# Substitutions in an antibody Fv against a gamma-glutamylcyclotransferase family protein

The target is a gamma-glutamylcyclotransferase family protein from Calditerrivibrio nitroreducens.

Target sequence: MKGALDTVEETKEKIFVYGTLKKGKQFNYLLSKAKFIGDAETVERYSLYFDGIPYLVKSDEVSYVKGEVYDIDSEMLKMIDAFEDHPNYYVREKIKVKLTGGDILSVWAYFFPEKRGKLIETGEY

Starting heavy (HC) and light (LC) chains, each numbered sequentially: VH: QVQLQQSGPEDVKPGASVKISCKASGYDSDMDKAFWNWVKQSPGKGLEWLAHIFAVVEPFYNPSLKSRATLTVDKSSSTVYLELRSLTSEDSSVYYCARQNLGKSTEPDMYWGQGTTVTVSS VL: DIVMTQTPSSLPVSLGDQASISCRSSQSLDQFYEINYLEWYLQKPGQSPKLLIYKVSNLYSGVPDRFSGSGSGTDFTLKISRVEAEDLGIYYCFQSVSPPFTFGAGTKLELK

This is the structural model for those sequences.
Amino acid sequence: MKGALDTVEETKEKIFVYGTLKKGKQFNYLLSKAKFIGDAETVERYSLYFDGIPYLVKSDEVSYVKGEVYDIDSEMLKMIDAFEDHPNYYVREKIKVKLTGGDILSVWAYFFPEKRGKLIETGEY
Amino acid sequence: QVQLQQSGPEDVKPGASVKISCKASGYDSDMDKAFWNWVKQSPGKGLEWLAHIFAVVEPFYNPSLKSRATLTVDKSSSTVYLELRSLTSEDSSVYYCARQNLGKSTEPDMYWGQGTTVTVSS
Amino acid sequence: DIVMTQTPSSLPVSLGDQASISCRSSQSLDQFYEINYLEWYLQKPGQSPKLLIYKVSNLYSGVPDRFSGSGSGTDFTLKISRVEAEDLGIYYCFQSVSPPFTFGAGTKLELK
């Protein structure tokens, strides 16, 4: 029964970006080959801090964090992991986000383990 | 620390191509965790950012190159290459490679090669 | 493209003088980020550029504290409190906010 597993050649992943990878931000061009899915916000509350770059933190449930969802392939996920220095700096986890149109998606998001810098009370960078 | 050693000077004719190299050595020579940049310096015109590549995956080029450039990485030799095609006298310059690490928890380290002079003459 | 305009193009000084170099961007660098990604480089004759200041005001490792950077929006300044001989050369500002990334035309700090 090897044939069925052998035909799954590529995993498609979704990533939620809330910081410097967003449209109009410094590193959005790293997503130039990714398909933009839509604007979204997190279903659960988290907290967003800023110290030169934004830090998404789970422990303080302050706001629904606003961001963007992209479709990426496994090679781009590997590249984004390197860009975020995962798992040594940011740690990615699956979370649920709600698109502007109402759809809820399970997506990767990069978290920081501790508060760093000043709170962005709105949850939007 | 990282050291960047570039290939030697090039003297070429218009219409030719050149491929200049930038070899990284040292403790932090991980090609997958850095931005590799190319910067041009023309006589009297200062510095122009040309291109970079991150983690050997996706090069990004200044539109001023008009699709005449290819940036590649050879991980096995820790070397980054810039190929310039269809050269004109406007391409006569010093070309620098520069490596910026991804140390998000530290200051952005920036290491420069010594430069490679390219002279395009009839 | 964001154009970076440096003034002056040449800055003659005596050793021990204060020096001030201006960099103005054609678009507000704040409109992309809360912190401006603006850097200052020094290039001495025959050498590669060297990073002095990143994110407007942070001194890079090994850079003397006589250097300082300030500014926001479109206006940025590099200051040297007491010029020393090793400070002579060409200073460039650089934005890495919006591709293509761009340098200013440079300011030559030179002896009178």

All structures and binding outcomes here are computed predictions, and none has been measured.

## The heavy-chain loops

Q: HC G103, in CDR-H3, makes no steady contact with the target. In which direction does HC G103K shift predicted affinity?

A: In neither direction; it stays about level. The lysine finds no lasting partner either, so the starting sequence remains the working design.

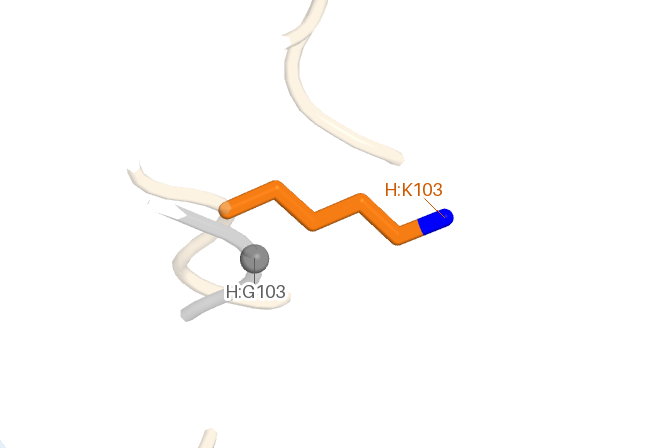
HC G103K, old residue gray and new orange, with no target residue (blue elsewhere) near enough to draw. These views use one predicted model apiece and draw its polar contacts as dashes; the description keeps to bonds found in a majority of the models.

Q: In CDR-H3, HC L102 rests on target F83. HC K104 hydrogen-bonds to target Y89 and the F83 backbone, touches Y90 and forms a salt bridge with E84. In CDR-L3, LC S96 hydrogen-bonds to target Q26. Would the predictions prefer HC L102F, HC K104G and LC S96N together over the working design?

A: No, the working design is predicted to bind better. The variant cannot be placed reliably on the target. Removing the lysine's charge and reach is a plausible cause, but this trial does not separate the substitutions.

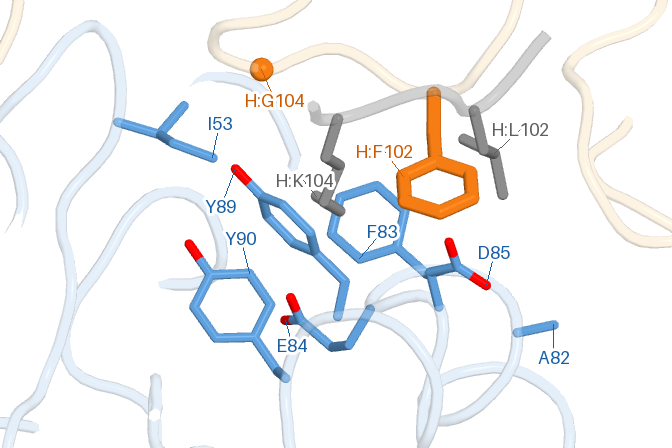
HC K104G and HC L102F, laid onto the earlier pose, with target F83, E84, Y89 and Y90.

Q: HC E58, in CDR-H2, forms a salt bridge with target K33. With HC E58F, would the modelled binder hold on more firmly?

A: Yes, a firmer hold is predicted, and HC E58F joins the working design. The ring lies against target E75, M76 and M79. HC A55 replaces HC V57 against target M79, HC F60 reaches target L30, and HC K33 meets target D85. Covering the nonpolar methionines probably repays more than the lost salt bridge.

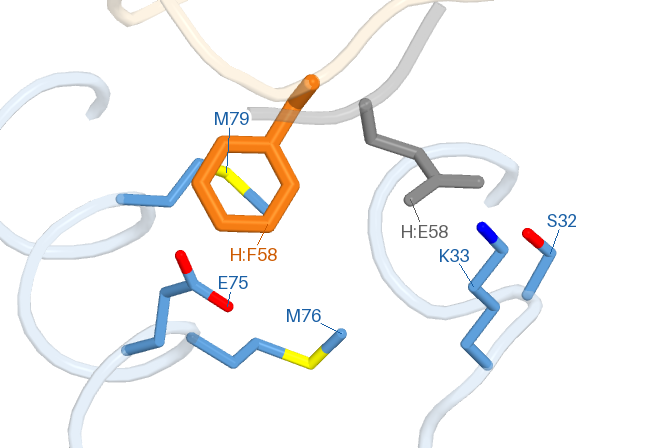
HC E58F with target K33, E75, M76 and M79.

Q: HC F35, in CDR-H1, touches target F27, HC H52, in CDR-H2, hydrogen-bonds to target Y29, and HC L102 meets target F83. Is predicted binding stronger or weaker with HC F35G, HC H52Y and HC L102R?

A: Much weaker, and no dependable pose emerges. Deleting a ring, enlarging the histidine and putting charge beside a hydrophobic patch could each contribute.

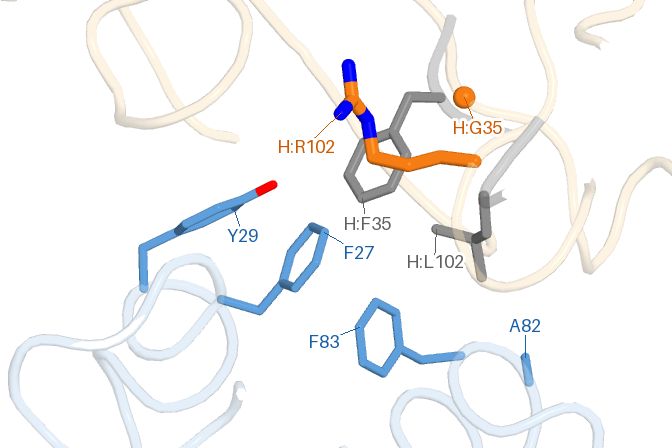
HC L102R and HC F35G with target F27, Y29, A82 and F83.

## The light-chain loops and their heavy-chain neighbours

Q: LC Q31, in CDR-L1, has no steady partner on the target. Does LC Q31E compromise predicted binding?

A: Yes, it does, and the substitution is set aside. The glutamate has no steady partner either, so the contacts do not explain the loss.

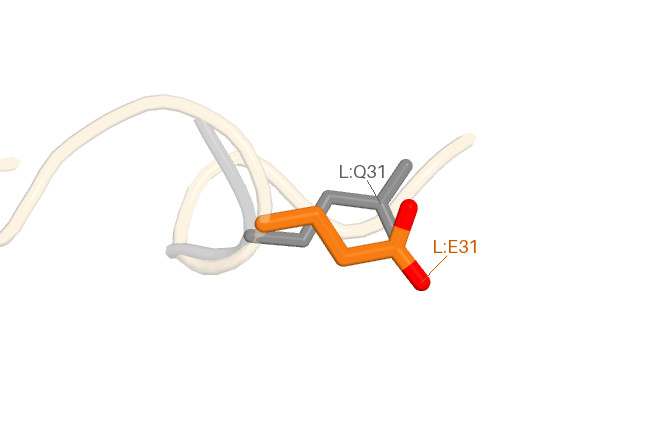
LC Q31E, with the old binder laid onto the new pose and no target residue near enough to draw.

Q: HC S105, in CDR-H3, hydrogen-bonds to target Y55 and the D51 backbone. LC V97, in CDR-L3, grazes target Q26, and LC Q31 remains unengaged. Would you expect HC S105P, LC Q31E and LC V97L together to loosen the hold?

A: No, the predicted hold tightens greatly, and all three enter the working design. HC P105 rests on target R116 and LC L97 on target Q26, while HC K33 loses its packing against target D85. LC E31 now touches target K25 and hydrogen-bonds to target Y125 and the Q26 backbone. Since LC Q31E alone is unfavorable, its effect seems to depend on context. A stiffer proline loop or the longer leucine may help seat the interface, but neither can be credited separately.

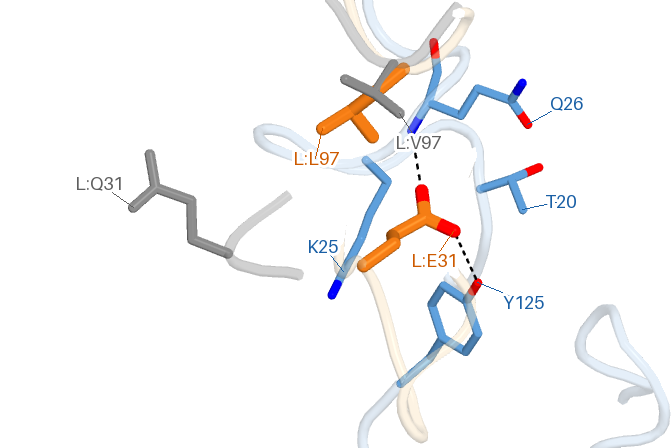
LC Q31E and LC V97L, the old binder laid onto the new pose, with target K25, Q26 and Y125.

Q: LC S96 hydrogen-bonds through its backbone to target Q26. Which way does LC S96T move predicted affinity?

A: Neither way, so serine stays. The bond persists, and LC E31 gains packing against target Q26. A backbone bond probably cares little about an added methyl group.

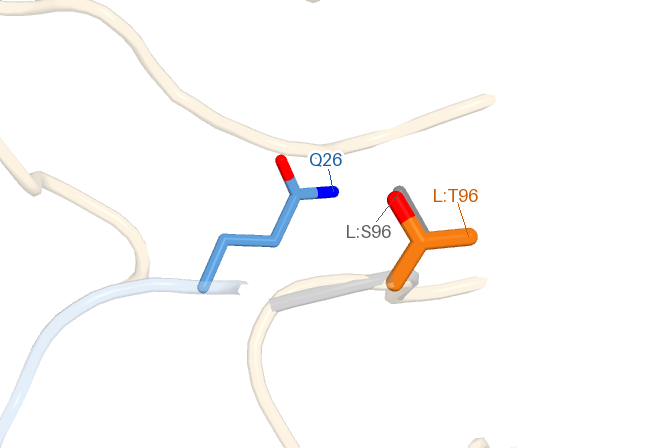
LC S96T with target Q26.

Q: HC F58 covers target E75, M76 and M79, and HC P105 meets target R116. LC F32, in CDR-L1, nestles among target F50, I120 and Y125. Would the predictions favor HC F58P, HC P105L and LC F32Y together over the working design?

A: No, the working design is predicted to bind far better. HC P58 touches only target K33 and LC Y32 only target Y125, though HC L105 reaches target Y55, Y89 and R116. HC V56 and HC V57 find new contacts, but LC E31 loses its bond to target Q26 and LC F101 leaves target Y29. Lost aromatic packing on both chains may drive the decline, though each substitution's share is unknown.

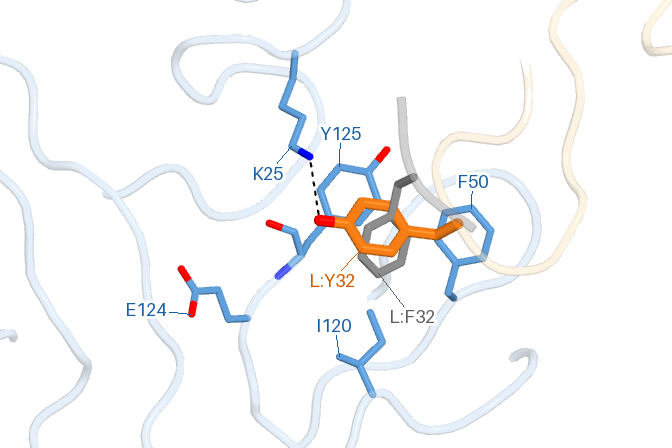
LC F32Y with target F50, I120 and Y125.

## Around the target's charged and polar residues

Q: HC V57, in CDR-H2, lies against target E75. With HC V57I, would the modelled grip be firmer?

A: Yes, it is predicted to be firmer, and HC V57I is carried forward. Isoleucine touches the same target E75. Its extra carbon may fill the space better, although the contacts alone do not explain the gain.

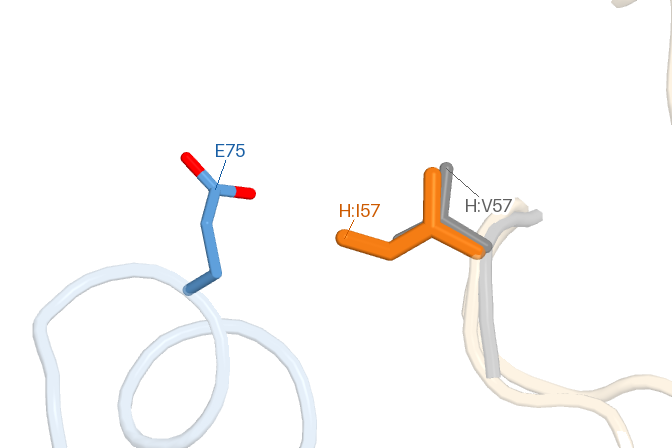
HC V57I with target E75.

Q: HC K104 now lies along target I53 and Y89, bonds to the F83 backbone and pairs with E84. LC S96 bonds to target Q26, while nearby LC S98 has no steady partner. Is predicted binding stronger or weaker with HC K104R, LC S96T and LC S98R?

A: Neither; it is about equal, and none is kept. HC R104 preserves the hydrogen bond and salt bridge, LC T96 keeps its backbone bond, and LC R98 bonds to the target G24 backbone. The main polar interactions survive, which may explain the tie.

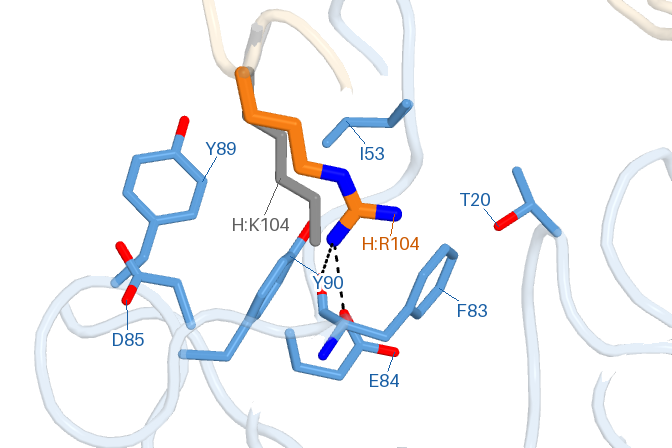
HC K104R with target I53, F83, E84 and Y89.

Q: LC S98 makes no lasting target contact. Does LC S98R alone compromise predicted binding?

A: No, predicted binding is intact but no better, so serine stays. Arginine again bonds to the target G24 backbone, a gain perhaps cancelled by the cost of restraining a long, well-solvated side chain.

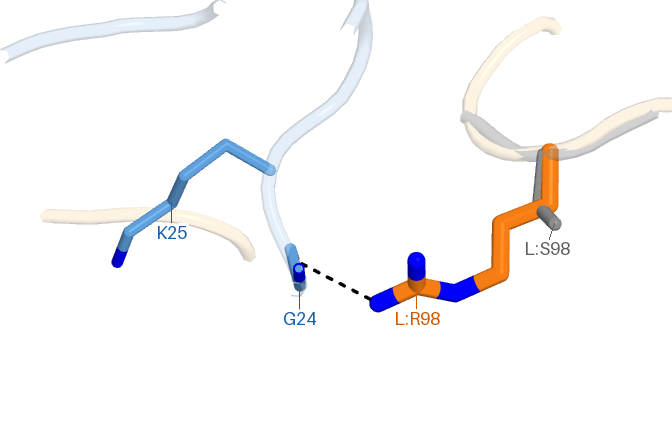
LC S98R with target G24 and K25.

Q: HC K104 still engages target I53, F83, E84 and Y89. Would you expect HC K104R alone to loosen the hold?

A: No, the predicted hold is about unchanged, and lysine stays. Arginine trades packing on target Y89 for F83 and keeps the other interactions. Either long, positive side chain seems to suit this site.

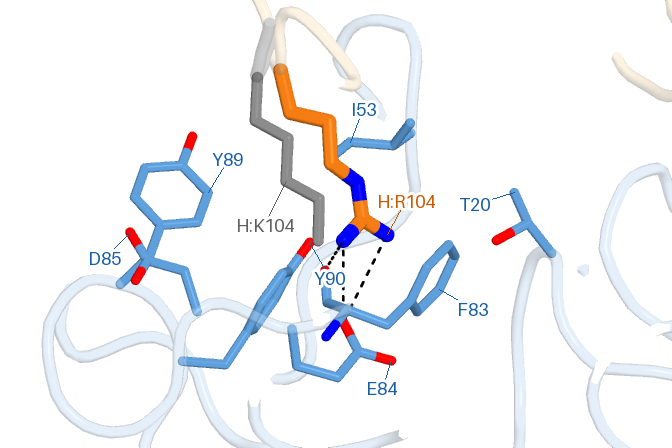
HC K104R beside target I53, F83, E84 and Y89.

## Around the target's aromatic rings

Q: In CDR-L1, LC Y33 touches target F50, and LC Y37 packs against and hydrogen-bonds to target Q26, also the partner of LC S96. In which direction do LC Y33D, LC Y37L and LC S96T together shift predicted affinity?

A: In neither, so the working design stands. LC D33 still touches target F50 and adds a salt bridge with K118. LC L37 keeps the packing but loses the hydrogen bond, LC T96 keeps its backbone bond, and LC E31 gains packing against target Y125. The gains and losses may offset each other.

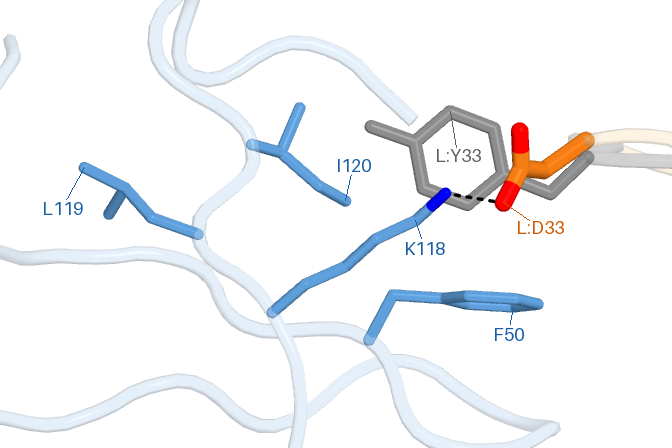
LC Y33D with target F50 and K118.

Q: HC F54, in CDR-H2, sits against target M79, A82 and F83. Would the predictions prefer HC F54L over the working design?

A: No, the working design is expected to bind better. Leucine touches target L30 and M79 but gives up A82 and F83. HC F35 picks up target F83, while HC L102 loses target F27. The broad ring probably spans this hydrophobic patch better than leucine can.

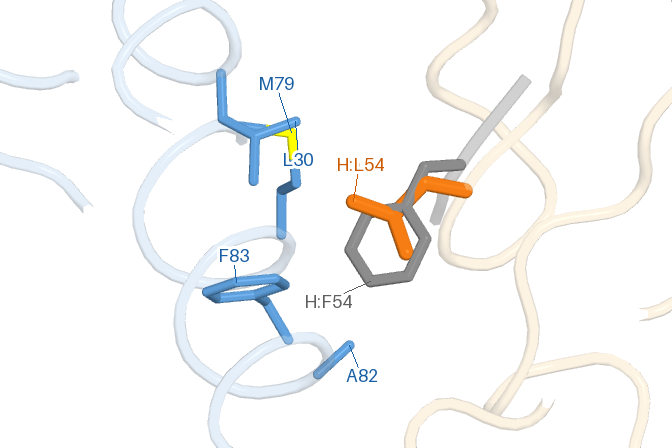
HC F54L with target L30, M79, A82 and F83.

Q: LC F101, in CDR-L3, leans on target Y29. Does LC F101G compromise predicted binding?

A: Yes, predicted binding suffers, so phenylalanine stays. Glycine makes no steady contact, and HC F60 loses target L30. The ring may both cover target Y29 and support neighbouring heavy-chain packing.

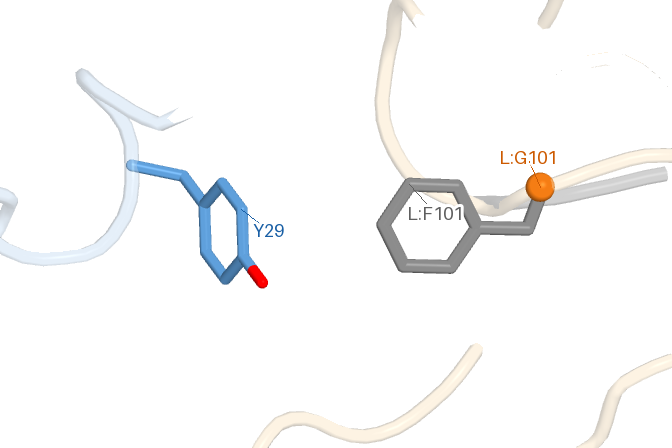
LC F101G with target Y29.

## The whole interface

The best design carries HC V57I, HC E58F, HC S105P, LC Q31E and LC V97L, and is predicted to bind far better than the start.

Final sequences: VH: QVQLQQSGPEDVKPGASVKISCKASGYDSDMDKAFWNWVKQSPGKGLEWLAHIFAVIFPFYNPSLKSRATLTVDKSSSTVYLELRSLTSEDSSVYYCARQNLGKPTEPDMYWGQGTTVTVSS VL: DIVMTQTPSSLPVSLGDQASISCRSSQSLDEFYEINYLEWYLQKPGQSPKLLIYKVSNLYSGVPDRFSGSGSGTDFTLKISRVEAEDLGIYYCFQSLSPPFTFGAGTKLELK

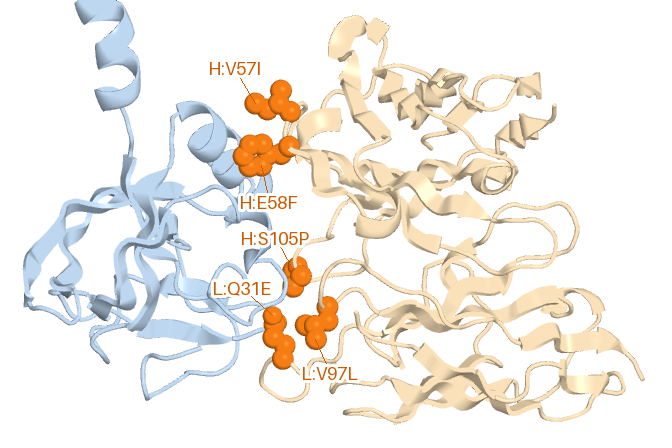
The final complex, target pale blue and binder pale orange, with side chains that differ from the start as orange spheres.

The predictions favor large nonpolar side chains along the target's helical surface from E75 to F83: phenylalanine at HC 54 and HC 58, and isoleucine at HC 57. They also favor a ring at LC 101, which joins HC F35, HC H52 and HC F60 around target F27, Y29 and L30. LC F32 covers another patch at target F50, I120 and Y125.

At the polar sites, lysine or arginine at HC 104 suits target E84, and serine or threonine at LC 96 suits target Q26. LC E31 is favored in the company of HC P105 and LC L97, but not alone.

The predictions argue against shrinking HC F54 or LC F101. Combined substitutions also caution, less specifically, against glycine at HC 35 or HC 104, arginine at HC 102, proline at HC 58 and tyrosine at LC 32. An extra hydrogen bond or salt bridge does not necessarily improve predicted binding.